Q: A methionine sits in a short helical stretch of the target, with aspartates close by on either side. The protein is a DUF2283 domain-containing protein from Actinomycetota, possibly just one domain of it, and the binder is a nanobody.

Target: MPDDYEIAVDFMDMTNDRHLWARAADARPGLELSIGRHVVVGDEDADPKVARIVAIDADGNVELEVLPGSVESHSDLLAPA

Starting nanobody: QVQLQESGGGLVQAGGSLRLSCAASGSSISNKNVGWYRQAPGKEREFVAGIFSGGDTNYADSVKGRFTISRDNAKNTVYLQMNSLKPEDTAVYYCAVITLEYDSSLLRYIRDYDYWGQGTQVTVSS

Backbone model:
Amino acid sequence: MPDDYEIAVDFMDMTNDRHLWARAADARPGLELSIGRHVVVGDEDADPKVARIVAIDADGNVELEVLPGSVESHSDLLAPA
Amino acid sequence: QVQLQESGGGLVQAGGSLRLSCAASGSSISNKNVGWYRQAPGKEREFVAGIFSGGDTNYADSVKGRFTISRDNAKNTVYLQMNSLKPEDTAVYYCAVITLEYDSSLLRYIRDYDYWGQGTQVTVSS
């Protein structure tokens, strides 16, 4: 998992309301997932984005709302490590 | 069901520009996710640019600042404006339309089908 993002996503799966689902296996090992937390999402090719965890299912898969704009523009939403 | 036809490829000198078109028929793509991908000989296909159903865009780091994806809903067409072309941009460029379907078992939208064009060759000479 590159240092540029915490959860791997395919942005081409994004719904009209800017939602994505990611599997628990696509998250960086050891990342705590909780509803309301902002995380950095991306893939190897595309610029990363900030997303908010809006749901977690029984298998640990997460629903993400992808925020428009750059990671830097949302840096105040990200937790310090 | 969507049919896609790419056009606008060709041979161009380094530093030049090309505009690729992805014309869709059979269904509207105005609220669909549309991406441009490329594949050079001996390499895996890679993402270039996407325009999403909500209107946002994203770019591969290697093309950011040089390429612009746009959509003309009246013509049911997506474009890739490629400026400041480099020899490493040489590839077959494909457009893809991604459809989503609500899955009542999972209670979420999932990827349904990928529609792909046949590709258009872009060759950038040094």

How do they meet?

A: The nanobody's CDR loops cover that methionine, target M12, and its neighbors, while its framework meets the target's D45 to D47 loop. Numbering is sequential along each chain, with no antibody scheme. All structures and binding effects here are computed, not measured. Mutations are always in the nanobody, and each trial is built on and compared with the running best.

Q: The first trial is G54S in CDR2, where the glycine only grazes target N16. What happens?

A: Computed binding goes up, and G54S is kept. The serine rests against N16, probably filling a little space that glycine leaves empty.

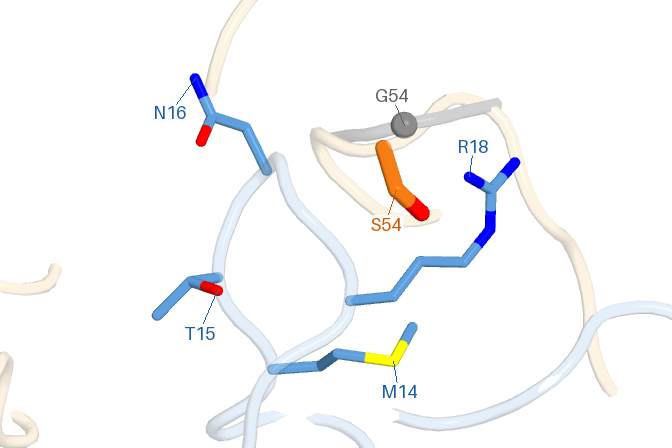
G54S near target N16 and R18, with the old side chain gray, the new one orange and target residues blue. Here and below, any dashes link polar atoms that lie close in one sampled model; the description keeps to bonds found in a majority of the models.

Q: What about G35A/F52D? G35 in CDR1 brushes target M12, and F52 in CDR2 lies against target F11, M12 and M14.

A: Computed binding goes down sharply, and no reliable bound arrangement emerges. A carboxylate is probably a poor partner for that greasy patch, though the alanine may share the blame.

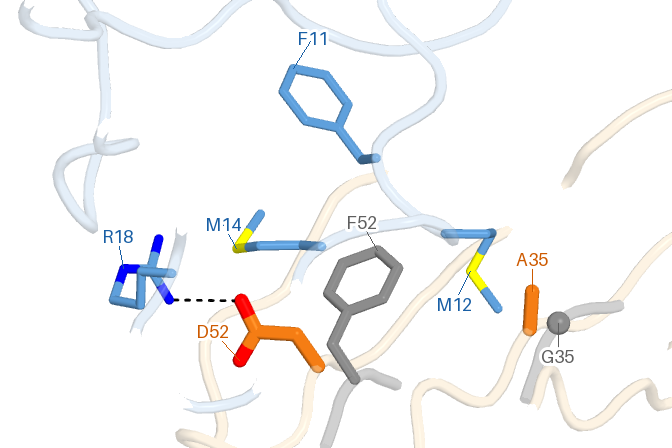
G35A/F52D with target F11, M12, M14 and R18.

Q: F52Y/S53G changes that same phenylalanine, along with a serine that touches target N16 and hydrogen-bonds to its backbone. How does it fare?

A: Computed binding goes up, so both mutations join the running best. Y52 still covers F11, M12 and M14. G53 hardly reaches N16, but nanobody N31 gains a backbone hydrogen bond to it. The loops may settle differently, but neither mutation can be credited alone.

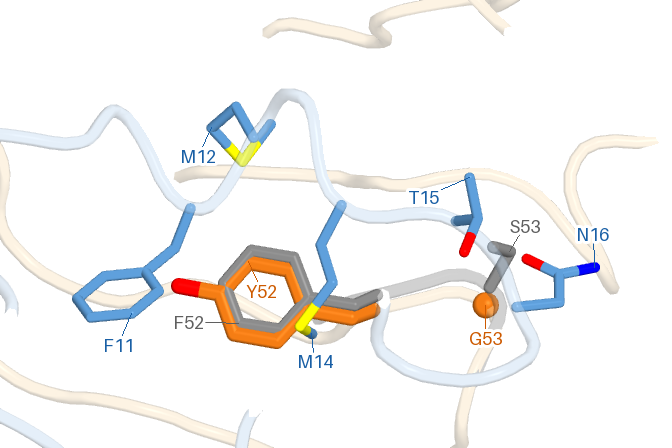
F52Y/S53G with target F11, M12, M14 and N16.

Q: And S54N, replacing a serine that now contacts target N16 and R18?

A: Here computed binding goes down. Asparagine touches the same residues, but nanobody D56 loses its close packing with R18. The larger side chain may crowd that pairing.

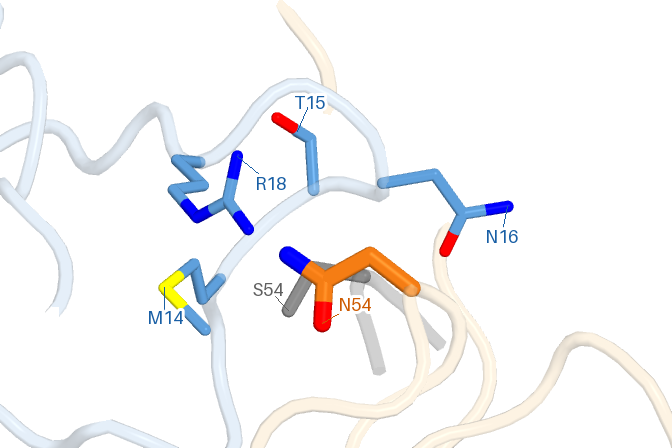
S54N beside target N16 and R18.

Q: I98K/D114G is in CDR3. I98 leans on target M12, and D114 has no lasting target contact. What is the result?

A: Computed binding goes down a long way. K98 keeps M12 and forms salt bridges with target D10 and D13, yet other CDR3 contacts vanish: L100 with target D13, Y109 with T15, and the R108 salt bridge with D57. The loop probably shifts, through either lysine's fit or glycine's flexibility.

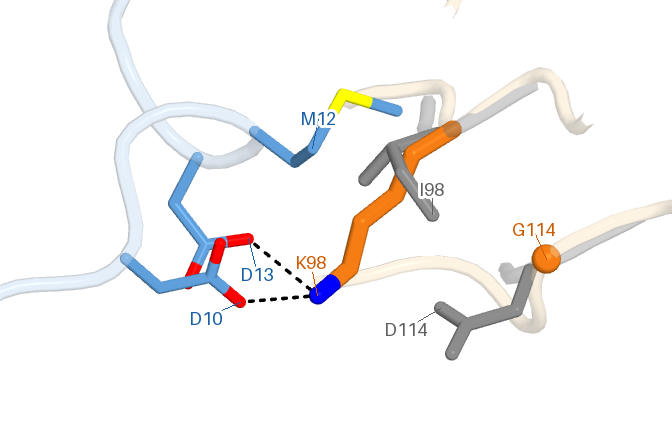
I98K from I98K/D114G, with target D10, M12 and D13.

Q: What does G35L do alone, at the glycine that skims target M12?

A: It sends computed binding down steeply. Leucine reaches M12, as does nanobody R111, but nanobody N33 and Y52 lose their packing against it. The added bulk seems to intrude on the space that holds the methionine.

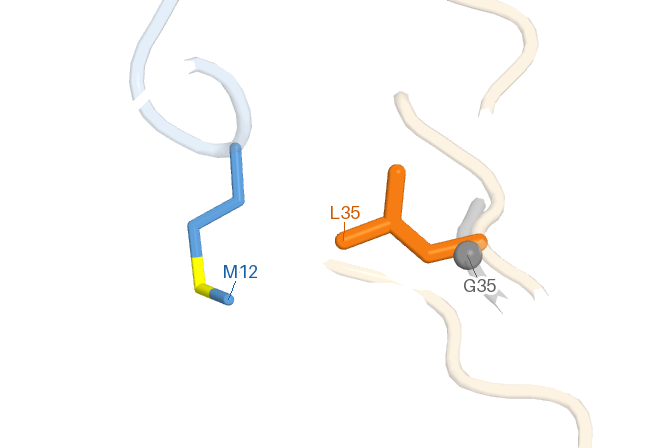
G35L next to target M12.

Q: L100 in CDR3 nestles against target D13 and T15. What follows from L100Y?

A: Computed binding goes far down. Tyrosine keeps D13 and hydrogen-bonds to the M12 backbone, but gives up T15. A long, flat ring probably fits here less well than a branched leucine.

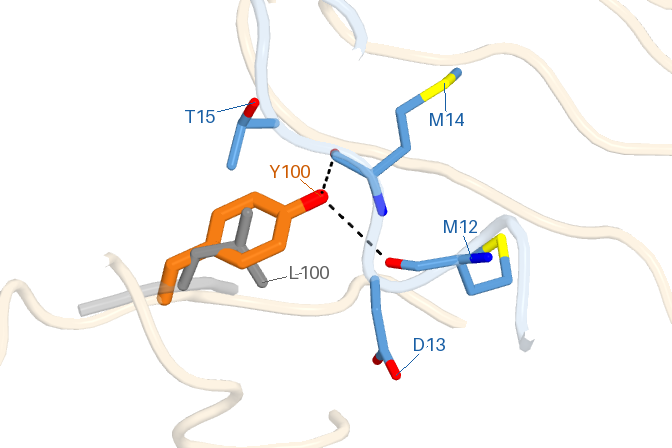
L100Y with target M12, D13 and T15.

Q: G53S restores the serine where glycine has only faint contact with target N16. Does it matter?

A: Computed binding holds about level, and G53 stays. Serine regains its packing and backbone hydrogen bond with N16, while nanobody N31 loses its own bond there. The exchange looks roughly even.

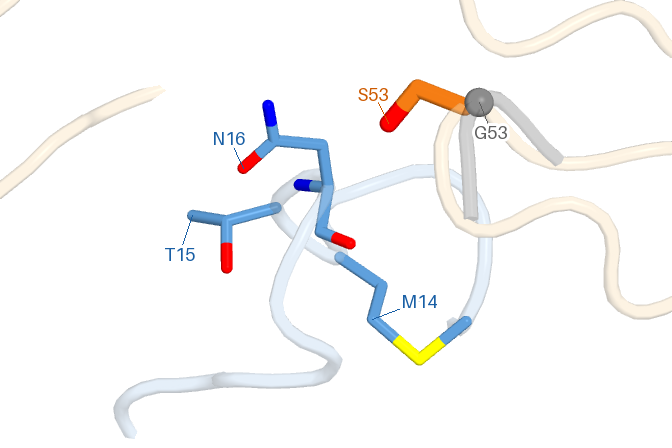
G53S beside target N16.

Q: Take I98R/I110V. I98 sits against target M12, while I110, also in CDR3, makes no steady contact. How does that go?

A: Computed binding goes up, and both mutations are carried forward. R98 lies along M12 and D13 and forms salt bridges with D10 and D13, while V110 stays off the target. Arginine plausibly offers a carbon chain to the methionine and a broad charged tip to the acids. Lysine made those bridges too, so charge is no guarantee, and the different partner mutations blur the comparison.

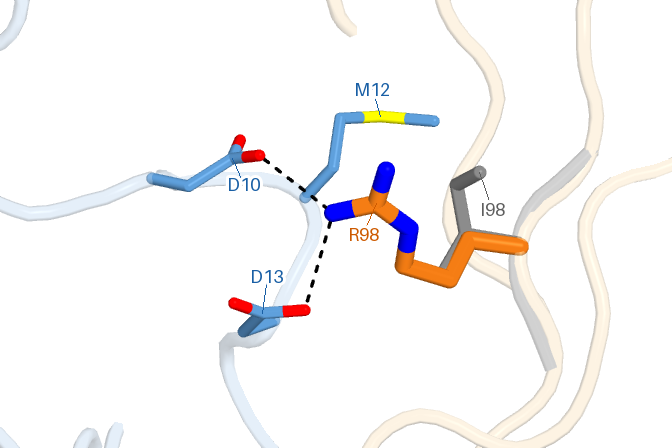
I98R from I98R/I110V, with target D10, M12 and D13.

Q: In D56Q/L100N, CDR2's D56 starts out salt-bridged to target R18, and L100 against target D13 and T15. What is predicted?

A: Computed binding goes down heavily. Q56 touches M14 instead of R18, and N100 only skims M12, D13 and M14. Losing the charge pair, the leucine's packing or both could explain it.

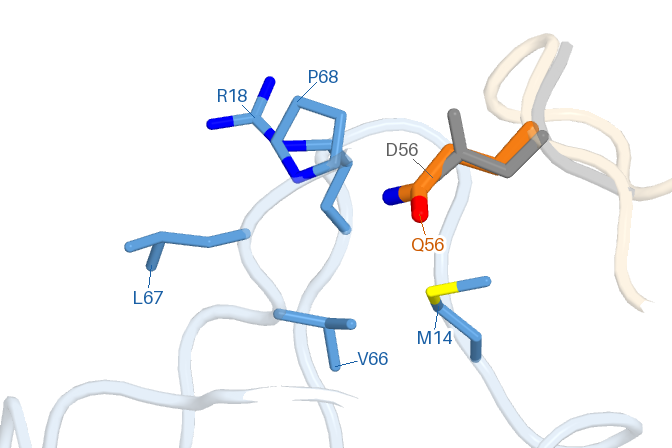
D56Q from D56Q/L100N, with target M14 and R18.

Q: What of G53S/E101R? G53 grazes target N16, and E101 in CDR3 has no regular partner on the target.

A: Computed binding is essentially unchanged, and so is the running best. S53 again bonds to the N16 backbone. R101 finds no partner either, so positive charge seems to add little merely by being near an acidic target.

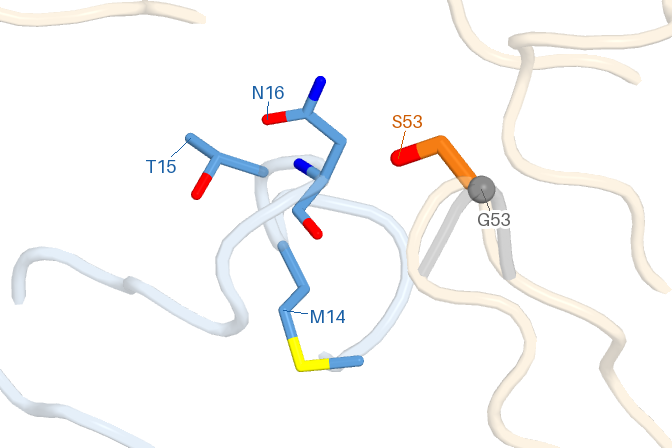
G53S from G53S/E101R, with target T15 and N16.

Q: Y52W/G53N alters the ring over target F11, M12 and M14 and the glycine by target N16. What comes of it?

A: Computed binding goes down by a wide margin. W52 covers the same patch and N53 touches T15 and N16. Further along, nanobody T57 makes a backbone hydrogen bond to target K49, and nanobody N58 trades its packing with D47 for F11. The extra bulk may displace CDR2, though the contacts alone don't explain so large a drop.

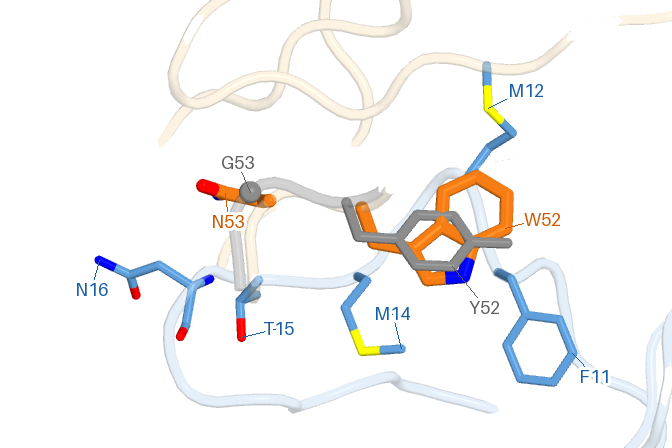
Y52W/G53N with target F11, M12, M14, T15 and N16.

Q: How about R98Y, at the arginine that touches target M12 and pairs with D10 and D13?

A: With this one, computed binding goes down. Tyrosine keeps only the M12 contact, which suggests that arginine's hold on the aspartates contributes.

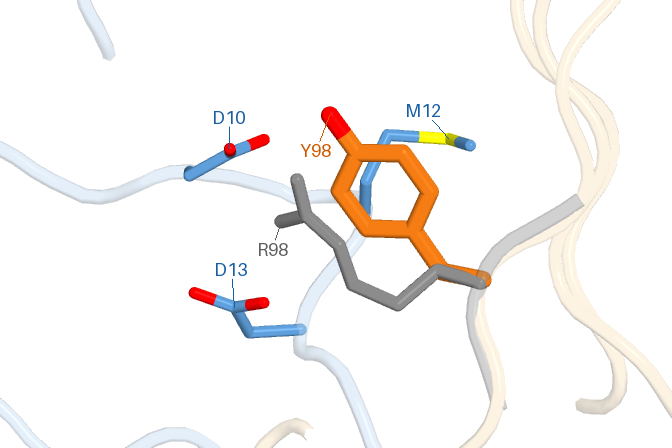
R98Y with target D10, M12 and D13.

Q: Consider V34F/N58D. V34 in CDR1 scarcely meets target M12, while N58 in CDR2 touches target D47 and hydrogen-bonds to its backbone. Which way does it go?

A: Computed binding goes down greatly. F34 gets no better hold on M12, D58 leaves D47 for A46, and nanobody D56 shifts its packing from R18 to M14. The acidic loop may repel the new aspartate, or phenylalanine may strain the nanobody's core.

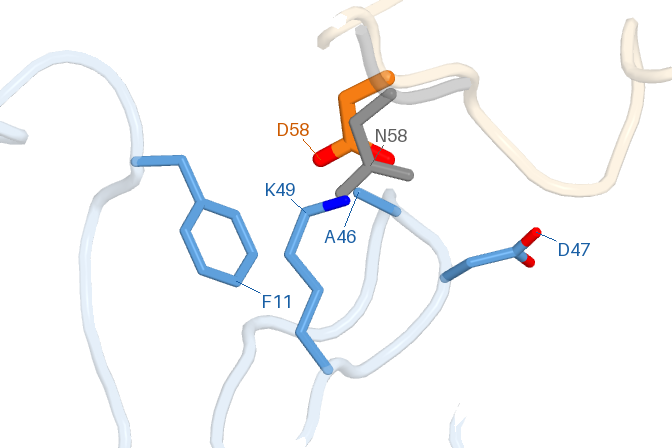
N58D from V34F/N58D, with target A46, D47 and K49.

Q: And Y52V/S54D, where Y52 covers target F11, M12 and M14, and S54 meets target N16?

A: Down goes computed binding, and far. V52 loses M12 and only brushes F11 and M14. D54 gains a salt bridge with R18, and nanobody D56 one with K49, while N58 again moves its packing from D47 to F11. The new charge pairs apparently cannot make up for the missing ring and the rearranged loop.

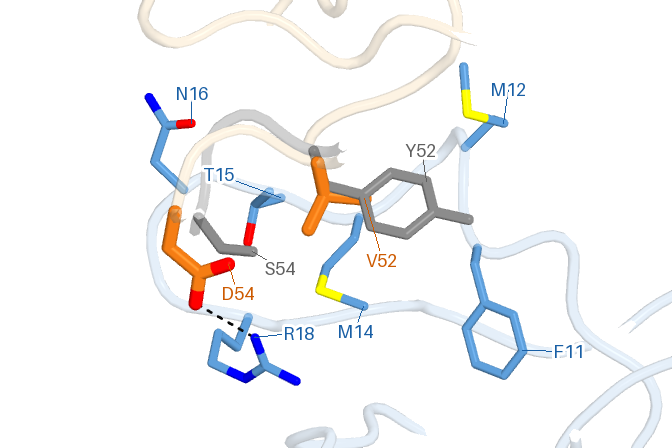
Y52V/S54D with target F11, M12, M14, N16 and R18.

Q: Y109 in CDR3 rests on target T15. What does Y109H do?

A: Computed binding stays about the same, and Y109 remains. Histidine also rests on T15, so either ring seems adequate.

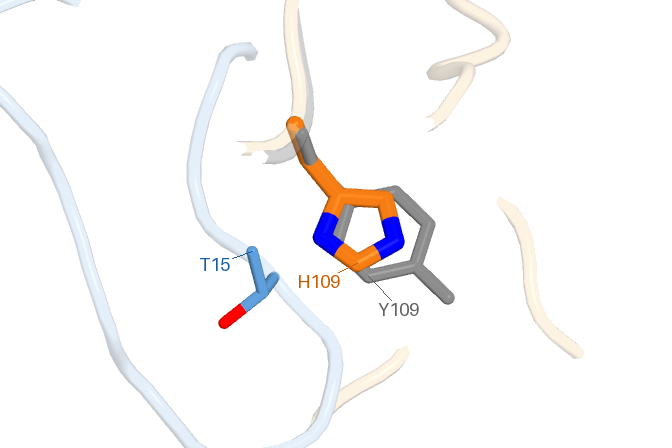
Y109H beside target T15.

Q: N58H/R108V changes the asparagine bonded to the target's D47 backbone and the CDR3 arginine lying against target W21. What is the outcome?

A: Computed binding goes down markedly. H58 keeps the D47 bond and also touches F11, A46 and K49, while V108 still meets W21. The contacts don't account for the loss, and neither mutation is isolated.

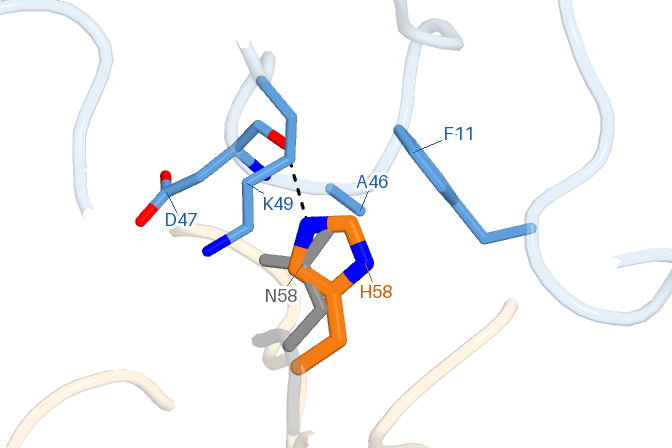
N58H from N58H/R108V, with target F11, A46, D47 and K49.

Q: Y52F takes the hydroxyl off the ring facing target F11, M12 and M14. What then?

A: Computed binding hardly moves, and Y52 stays. Phenylalanine covers the same residues, so the ring appears to matter more than the hydroxyl. Undoing either half of F52Y/S53G makes little difference, which leaves the source of that pair's gain unresolved.

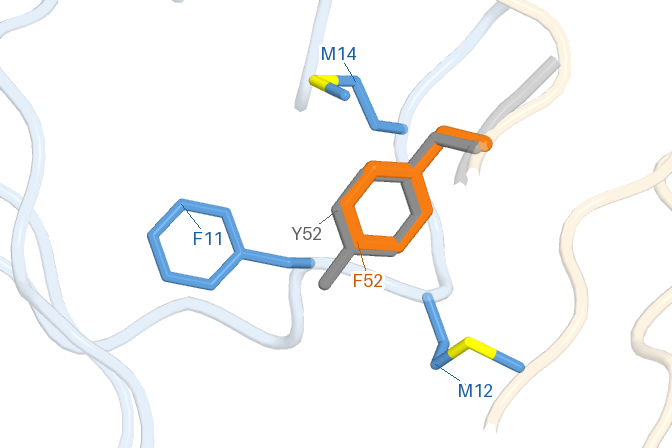
Y52F with target F11, M12 and M14.

Q: What happens with S54G/L100W, given that S54 contacts target N16, and L100 contacts target D13 and T15?

A: Computed binding goes down severely. G54 all but loses N16, and nanobody N58 stops packing against D47. W100 touches M14 and T15 and hydrogen-bonds to the D13 backbone. Removing the helpful serine probably costs something, and tryptophan, like tyrosine, may be the wrong shape here.

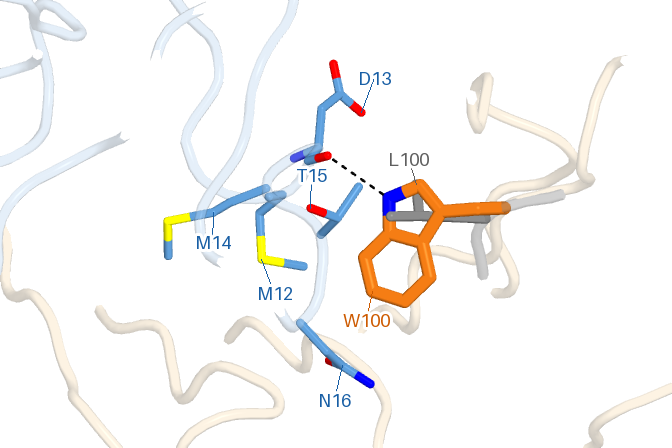
L100W from S54G/L100W, with target D13, M14 and T15.

Q: Which design is best overall?

A: The one carrying F52Y/S53G/G54S/I98R/I110V. Its computed binding is far above that of the starting nanobody, though the predicted interface is only moderately confident.

Final nanobody: QVQLQESGGGLVQAGGSLRLSCAASGSSISNKNVGWYRQAPGKEREFVAGIYGSGDTNYADSVKGRFTISRDNAKNTVYLQMNSLKPEDTAVYYCAVRTLEYDSSLLRYVRDYDYWGQGTQVTVSS

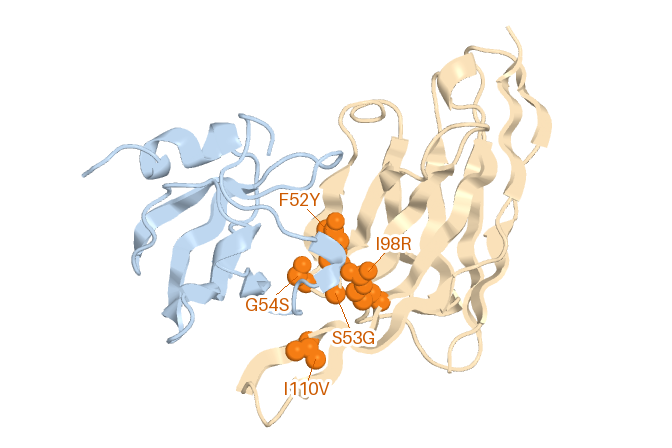
The final complex, with the target pale blue, the nanobody pale orange and the side chains that differ from the start as orange spheres.

Q: So what does this target want from a binder?

A: The predictions favor a close fit around target M12: phenylalanine or tyrosine at nanobody position 52 over F11, M12 and M14, N33 bonding to the target backbone, and glycine leaving room at 35. They favor R98 alongside R111 to meet target D10 and D13, and leucine at 100 against D13 and T15.

Beside target N16, the predictions prefer small residues, glycine or serine at 53 and serine at 54. Tyrosine or histidine at 109 serves for T15. The best design also keeps D56 paired with target R18, N58 and K64 with D47, and R108 against W21, though none of these is tested alone.

They disfavor bulk at 35, asparagine at 54 and tyrosine at 98 or 100. Designs with aspartate, valine or tryptophan at 52, or any other replacement tried at 100, also fare poorly, although always with a second mutation. A new salt bridge or hydrogen bond often fails to raise computed binding when existing packing is lost along the way.